# Designing a minibinder for a mycobacterial serine/threonine-protein kinase

The target is a serine/threonine-protein kinase from Mycobacteriaceae, possibly a single domain of it.

Target sequence: MTAPEGQPPPPTHIAGYRVERVLAVTAMATVYLVHSPTLPRREVLKVLQPEHANGDHVRAQFLHEADITAGLEHPNIVRVFSRGETDTGQLWIAMEYVEGTNAETALHDGQMTPEQAVHIITEVARALDYAHSHGVVHQDIKPSNFLIAAQKLPGGLDRVVLTDFGAALSPHSVDRLSGWLSRGGHSSLILPM

Starting binder: MSRRARRLIDELLERSSLSPEKRAEIARTLDEILEPLRDVLDGPYGEVFEEFLQAVFERLAAE

Modelled complex:
């Protein structure tokens, strides 16, 4: 079951997207698997929780995640397709659906070898080096944010995608970024291939 | 081998009951496996990645 028991049934549509099911519920947002209203594909729709809809700061942070991620184009970074606001004032972000698991779940389920872990870290490091070269610091790096697609790449390697830029810093977040970069984050990440 | 990778291997093997010969064999194997991460583990995200690898090794050791 993808939705927690005791939750109200999900809406059938949000912002024109047809809802297939709930993928996750967090303190900040509900994440839905949806069908695009304009393209024949599934997408992920992240919708700000109603209790946060009237907080200007929280709304700004939510949209910041979308804007930061949309400025990054990399095979190991989740793609953001769109963002908006419903007629009822709920903010939403539409992004790439990566069907599969994540590194935390895979580790917990006892399915991770050291070789797989090395591959995951290598791919995440490429994403982070790319993001840093564009002035973006993720700041919430943890295994649950390393998505592992069920569909293998050509050659049989896992497709690894970094997600959840909700805590990320950008050039317009200068105060926080300046402190981090001064402590060694600015020296250009020298990451292995 | 990175400083963090060496520490990970040393800490895993220190807690084992394996013979010195077996410890040396496993150390060489883990060193080869971790070599692609040499620069990453010594970089600015090294602590986070080390903690992830430590959890992987600890899970394998418990099984």
């Amino acid at each position: 079951m993808t939705a927690p028991e005791g939750q109200p049934p999900p809406p059938t549509h949000i912002a024109g997207y047809r809802v297939e099911r709930v993928l996750a519920v967090t303190a900040m947002a509900t994440v839905y698997l949806v069908h695009s209203p304009t393209l024949p594909r599934r997408e992920v729709l992240k919708v700000l929780q109603p209790e946060h809809a009237n907080g200007d700061h929280v709304r700004a942070q939510f949209l910041h995640e979308a804007d930061i991620t949309a400025g990054l184009e990399h095979p190991n970074i989740v793609r953001v397709f769109s963002r908006g606001e419903t007629d009822t004032g709920q903010l939403w972000i539409a992004m790439e659906y990566v069907e599969g698991t994540n590194a935390e779940t895979a580790l917990h389920d006892g399915q991770m070898t050291p070789e797989q872990a090395v591959h995951i870290i290598t791919e995440v490091a490429r994403a982070l080096d790319y993001a840093h070269s564009h002035g973006v610091v993720h700041q919430d790096i943890k295994p649950s944010n390393f998505l592992i697609a069920a569909q293998k790449l050509p050659g049989g390697l896992d497709r690894v995608v970094l997600t959840d830029f909700g805590a990320a810093l950008s050039p317009h977040s200068v105060d926080r970024l300046s402190g981090w970069l001064s402590r060694g984050g600015h020296s250009s990440l020298i990451l292995p291939m | 081998m990175s400083r963090r990778a060496r520490r990970l291997i040393d800490e895993l093997l220190e807690r084992s009951s394996l013979s010195p010969e077996k410890r040396a064999e496993i150390a060489r194997t883990l060193d080869e496996i971790l070599e692609p991460l040499r620069d990453v583990l010594d970089g600015p995200y090294g602590e986070v990645f080390e903690e992830f690898l430590q959890a992987v090794f600890e899970r394998l050791a418990a099984e």

All structures and outcomes here are computed predictions, not experimental measurements.

## Helix 3 and the surface around target I121

Trial 1. Is the binder predicted to attach better with the replacements F52Y and L53Y?

Result: No, it is predicted to attach far less well. In the starting binder, F52 on helix 3 sits among the target's A103, L107, M112, A117, I121 and P143, while its neighbour L53 leans on I121. With both tyrosines, no reliable bound arrangement emerges. This greasy patch may have little room for extra bulk or hydroxyl groups, though either replacement could be responsible. The starting design stays.

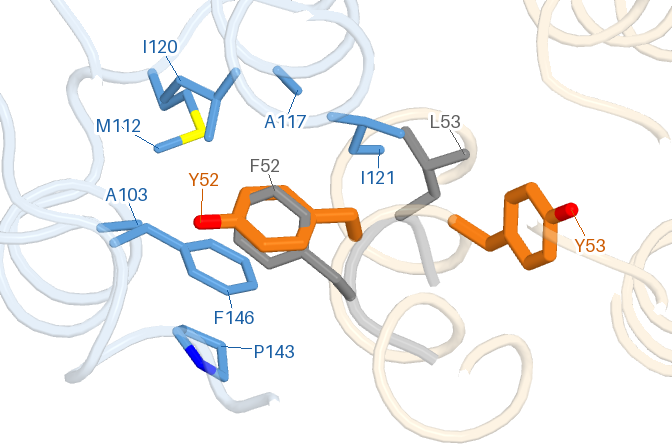
F52Y and L53Y near target M112, A117, I121 and P143, with old side chains in gray, new ones in orange and target residues in blue. Dashes in these pictures mark polar contacts in a single prediction; some don't hold up in repeat predictions, and the text doesn't count them.

Trial 2. Suppose L8R and F57Y are introduced. What happens to predicted binding?

Result: It improves. Position 8, in helix 1, makes no lasting contact with the target as leucine or arginine. Y57 on helix 3 rests against target P114, as F57 did, and aromatic rings generally pair well with proline. Nearby, the binder's I33 gains target V118, F52 gains I120, and V56 trades A117 for P114. The helices may be settling more snugly, but neither replacement can claim that alone. Both are carried forward.

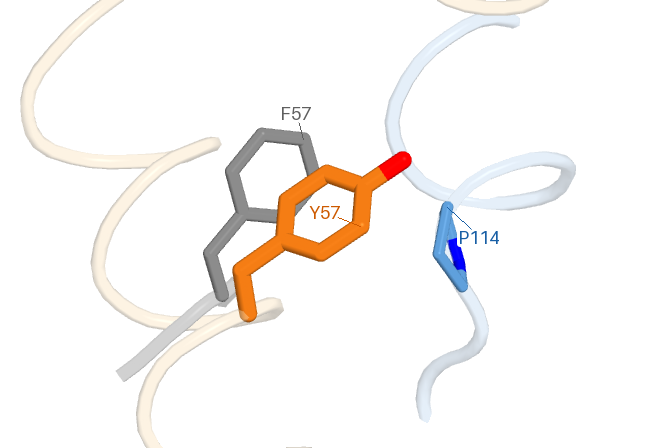
F57Y beside target P114.

Trial 3. How would you characterise the predicted effect of F52D with R59M?

Result: Strongly unfavourable. In the best design so far, F52 fills the nonpolar patch, and R59, further along helix 3, touches target L107 and hydrogen-bonds to its backbone. The variant cannot be placed on the target with any confidence. Burying aspartate's charge would be costly, and methionine cannot make arginine's side-chain hydrogen bond, so both may contribute. The pair is dropped.

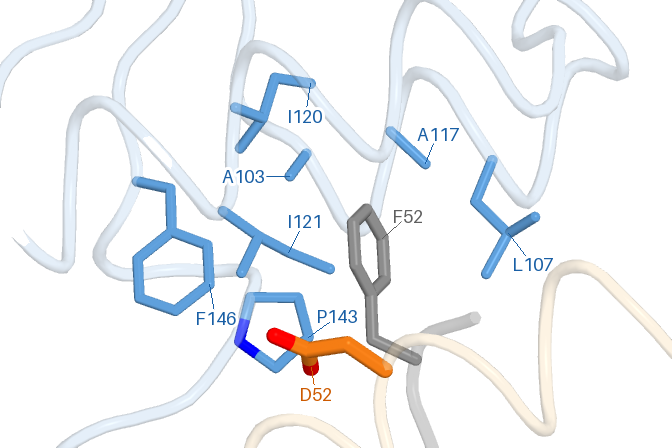
F52D, with the variant laid onto the earlier design's pose, among target A103, L107, I120, I121 and P143.

## Helix 2 and the loop that follows it

Trial 4. Is the variant with T29R and V40P a stronger predicted binder than the best design so far?

Result: Yes, stronger. Both positions lie in helix 2. T29 had no consistent partner, whereas the longer, positively charged R29 forms a salt bridge with target E115. P40 keeps valine's contact with target A125 and adds I121, its compact ring lying against the nonpolar surface. Either change could explain the gain, and both are kept.

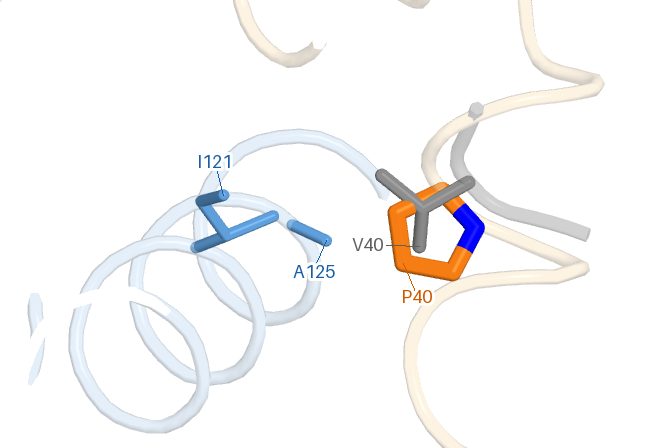
V40P beside target I121 and A125.

Trial 5. Is I33S expected to be favourable or unfavourable for binding?

Result: Very unfavourable. I33, on helix 2, spans target P114, E115 and V118. Serine only grazes V118, and the binder's P40 also slips off I121. A hydrogen bond from R59 to the backbone of target H108 appears but does not make up the difference. Serine is probably too short to bridge this part of the interface, so I33 stays.

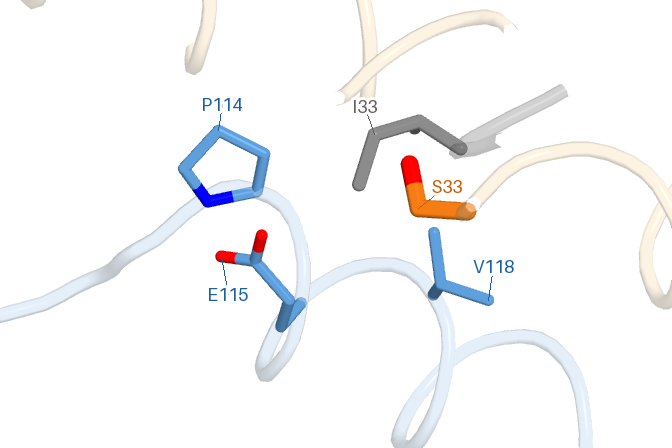
I33S near target P114, E115 and V118.

Trial 6. A quick check on Y45S: predicted gain, loss or wash?

Result: A large loss. From the loop between helices 2 and 3, Y45 lies against target L128, H132 and I141 and hydrogen-bonds to H132 and the backbone of H138. Serine retains only the I141 contact, and the binder shifts on the target. It has a hydroxyl too, but apparently needs the ring to cover the surface and carry that hydroxyl to its partners. Y45 remains.

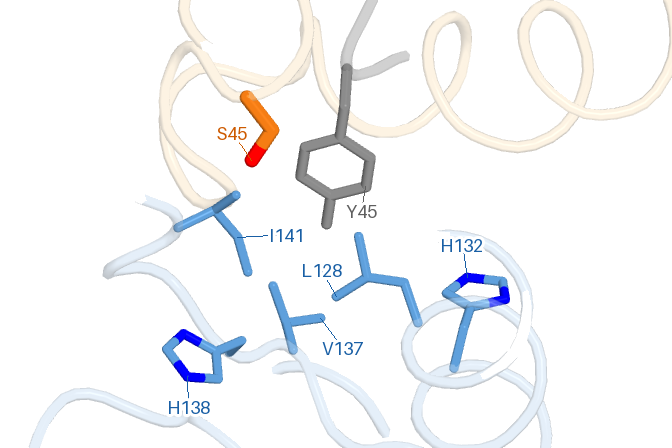
Y45S among target L128, H132, H138 and I141.

## Along helix 3 and at the edges of the interface

Trial 7. Does Q54V make the binder attach better in the model?

Result: Yes, it is predicted to attach better. Position 54 is in helix 3, but neither glutamine nor valine engages the target steadily, so the contacts do not explain the gain. An indirect effect on how the helix sits is only a guess. V54 joins the best design so far.

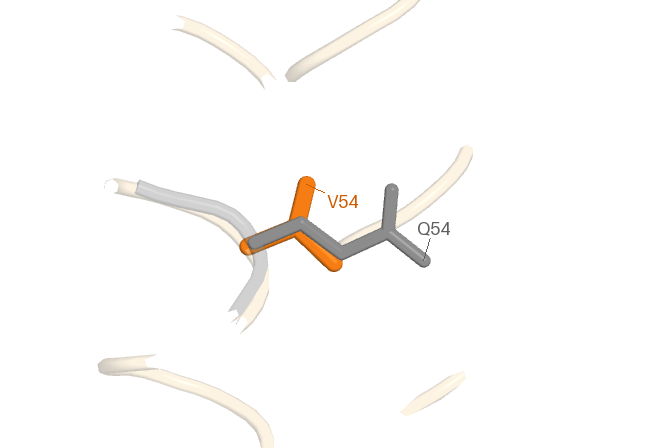
Q54V, with no target residue close enough to be drawn.

Trial 8. What would R29E and A55G together do to predicted binding?

Result: Probably very little. E29 gives up the salt bridge and puts a negative charge near the target's equally negative E115. On helix 3, A55 touches target L107, which glycine hardly reaches. Both changes look harmful on paper, so the outcome suggests that these contacts carry little weight, and it cautions against crediting the salt bridge for the gain in trial 4. R29 and A55 stay.

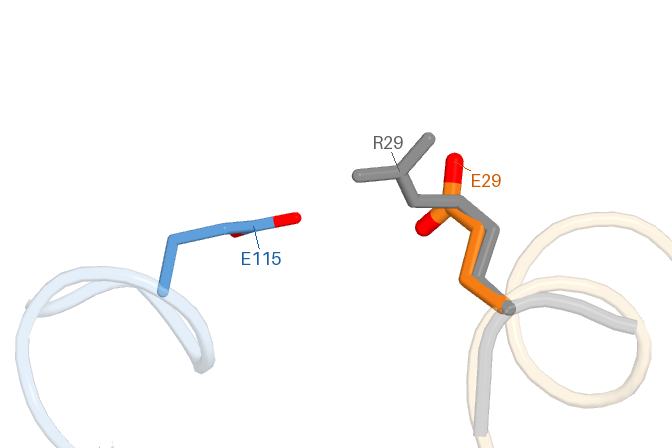
R29E beside target E115.

Trial 9. What is the computed effect of Y45F with R59H on binding?

Result: Binding is predicted to suffer badly. Without the hydroxyl, F45 loses the hydrogen bonds to target H132 and H138. Its ring still meets L128 and I141 but now also lies against I121, V124 and A125. H59 gives up arginine's hydrogen bond to the H108 backbone and only brushes L107 and G110.

Helix 2 loosens as well, with I33 losing target P114, P36 losing V118 and L37 losing I121. The polar contacts may help hold the binder in register, though the two replacements cannot be separated. Neither is kept.

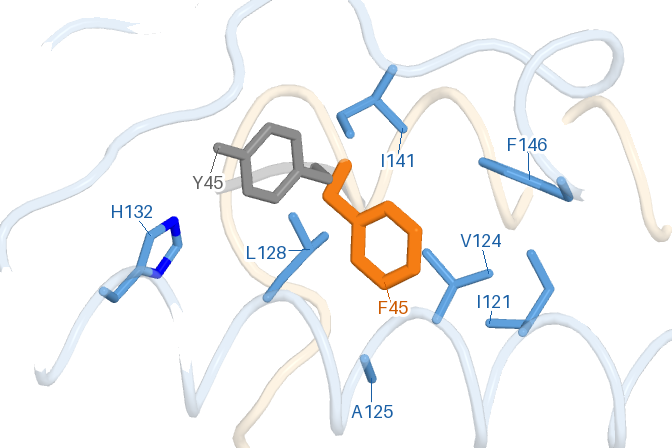
Y45F among target I121, V124, A125, L128, H132 and I141.

Trial 10. Is the L60I variant predicted to bind more strongly than the best design so far?

Result: No, the two are about equivalent. Near the end of helix 3, isoleucine meets target P114 just as leucine does, and the binder's R59 picks up a contact with H108. The side chains match in size and greasiness, and this spot seems indifferent to where they branch. L60 is retained.

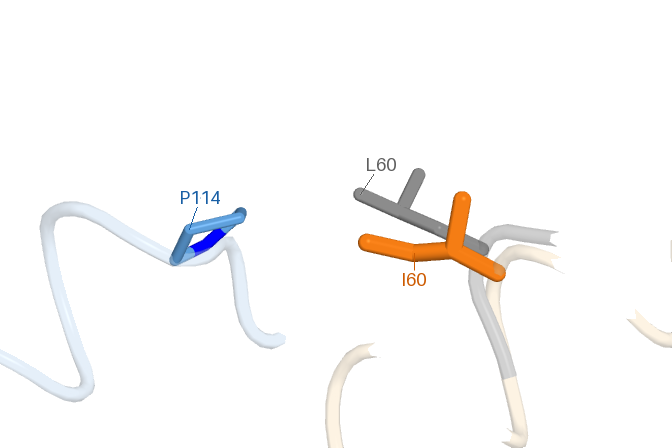
L60I beside target P114.

## The surface around target M112 and P114

Trial 11. Does the prediction make I33N favourable or unfavourable?

Result: Neither; it looks neutral. Asparagine loses isoleucine's contact with target P114 but still lies against E115 and V118, and it adds a hydrogen bond to E115. Elsewhere, the binder's V56 gains A117, while Y45 loses its contact and hydrogen bond with H132.

Set beside I33S, this suggests that position 33 can be polar if the side chain is long enough to reach its partners. The Y45 bond to H132 also appears dispensable here. With no gain, I33 stays.

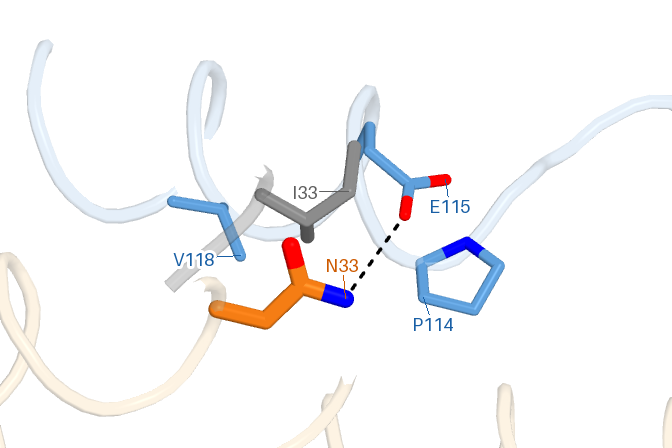
I33N near target P114, E115 and V118.

Trial 12. In the model, is V56A a gain, a loss or a wash?

Result: A loss. V56, on helix 3, nestles against target L107, M112 and P114. Alanine makes only glancing contact with these and with T113 and A117. On helix 2, I33 loses P114 and V118, and P36 loses V118. Valine's bulk probably fills a hollow in a way that steadies both helices, and it is kept.

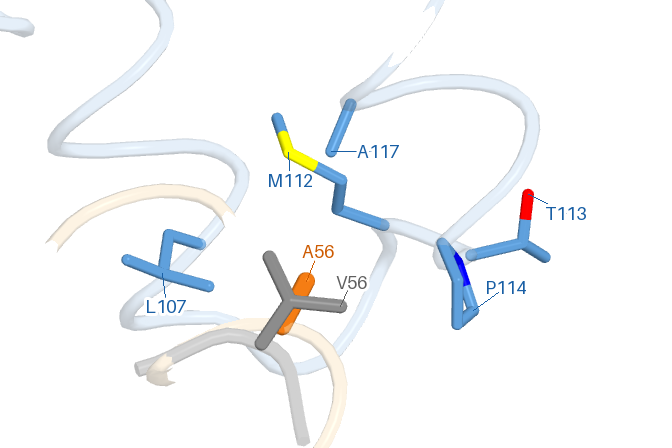
V56A among target L107, M112, T113, P114 and A117.

Trial 13. With V56S and R59Y, should we expect better attachment?

Result: No, the binder is predicted to attach less well. Serine keeps target P114 but loses L107 and M112. Y59 lies against L107 and H108 and hydrogen-bonds to H108, in place of arginine's backbone bond there and its contact with G110. Meanwhile I33 loses P114 and V118, and Y45 loses its bond to the H138 backbone. The resemblance to V56A points toward an underfilled position 56, but tyrosine's share is unknown. Both replacements are set aside.

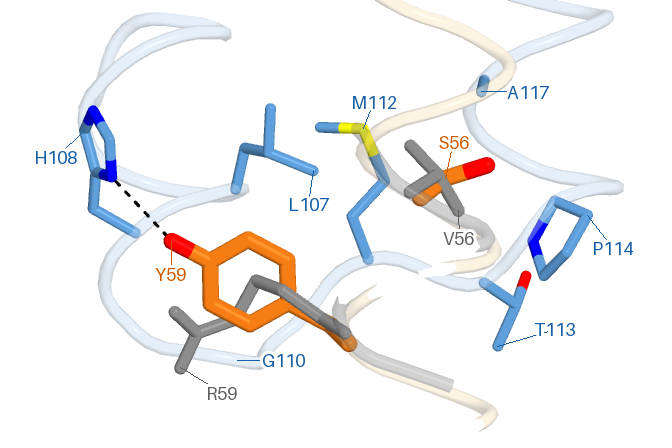
V56S and R59Y near target L107, H108, G110, M112 and P114.

Trial 14. Suppose F52V goes into the binder. How does predicted binding respond?

Result: It barely changes. Valine keeps target L107, I121 and P143 but no longer reaches A103, M112, A117 or I120. The binder's V56 also trades L107 for T113. The contacts do not explain why so much shrinkage costs so little. Taken with the tyrosine and aspartate variants, each of which carried a second replacement, it hints that being nonpolar matters more here than being large. F52 remains.

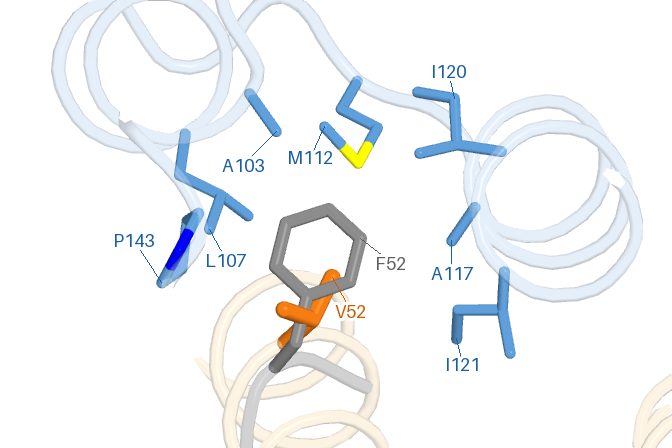
F52V among target L107, M112, A117, I121 and P143.

Trial 15. How do I33V and V56W together affect binding in the prediction?

Result: Very unfavourably. V33 holds on to target V118 but loses P114 and E115. W56 keeps valine's partners, adds T113 and hydrogen-bonds to the M112 backbone. Yet the binder's Y57 and L60 both leave P114 and F52 loses I120, even as F49 gains A125 and L53 gains I121. Tryptophan may wedge the end of helix 3 away, and the shorter V33 may add to the damage. Neither is carried forward.

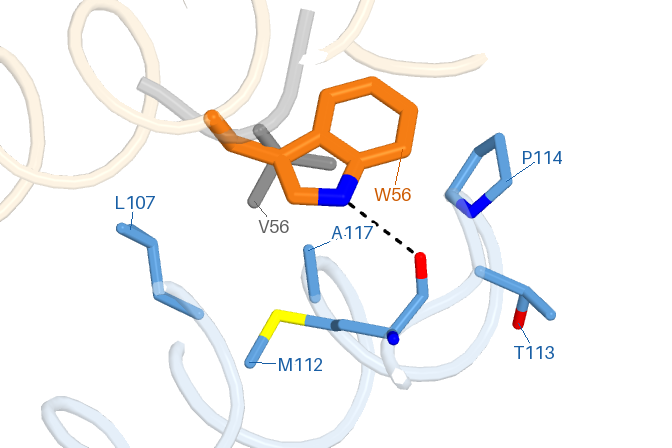
V56W among target L107, M112, T113, P114 and A117.

## The assembled interface

The best design overall comes from trial 7 and carries L8R, T29R, V40P, Q54V and F57Y. It is predicted to bind far better than the start, with a confidently modelled interface.

Final binder: MSRRARRRIDELLERSSLSPEKRAEIARRLDEILEPLRDPLDGPYGEVFEEFLVAVYERLAAE

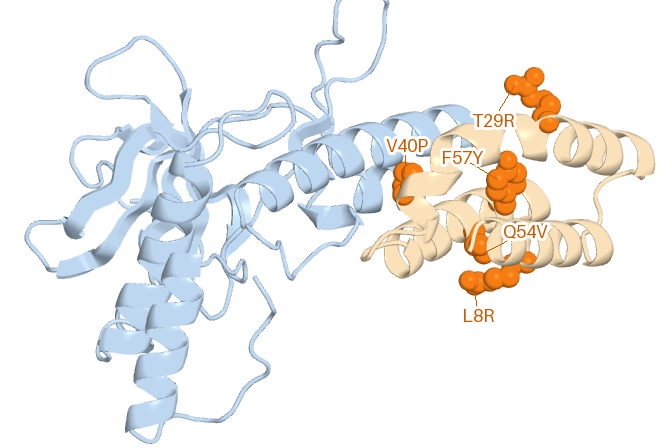
The whole final complex, with the target in pale blue, the binder in pale orange and side chains that differ from the start as orange spheres.

## What this target wants from a binder

The predictions favour a mostly nonpolar face built from two helices. On helix 2, I33, P36, L37 and P40 follow the target from P114 through V118 and I121 to A125. On helix 3, V48 meets target I141, F49 covers I121, V124 and F146, and F52 occupies the patch between L107, I121 and P143. V56, Y57 and L60 gather around target P114.

The clearest preferences are for tyrosine at binder position 45, offering both a ring and a hydroxyl that reaches the H138 backbone, and for a medium-sized nonpolar residue such as valine at 56. Position 33 appears to need reach, which isoleucine or asparagine supplies. Position 52 accepts phenylalanine or valine, and 60 accepts leucine or isoleucine. Valine at 54 is favoured for reasons the contacts leave open. Arginine is the cautious choice at 59, although it is never replaced alone, while the salt bridge from R29 looks optional.

The predictions argue against serine at 33 or 45 and alanine at 56. With less certainty, because these come paired with other replacements, they also discourage tyrosine or aspartate at 52, phenylalanine at 45, and serine or tryptophan at 56.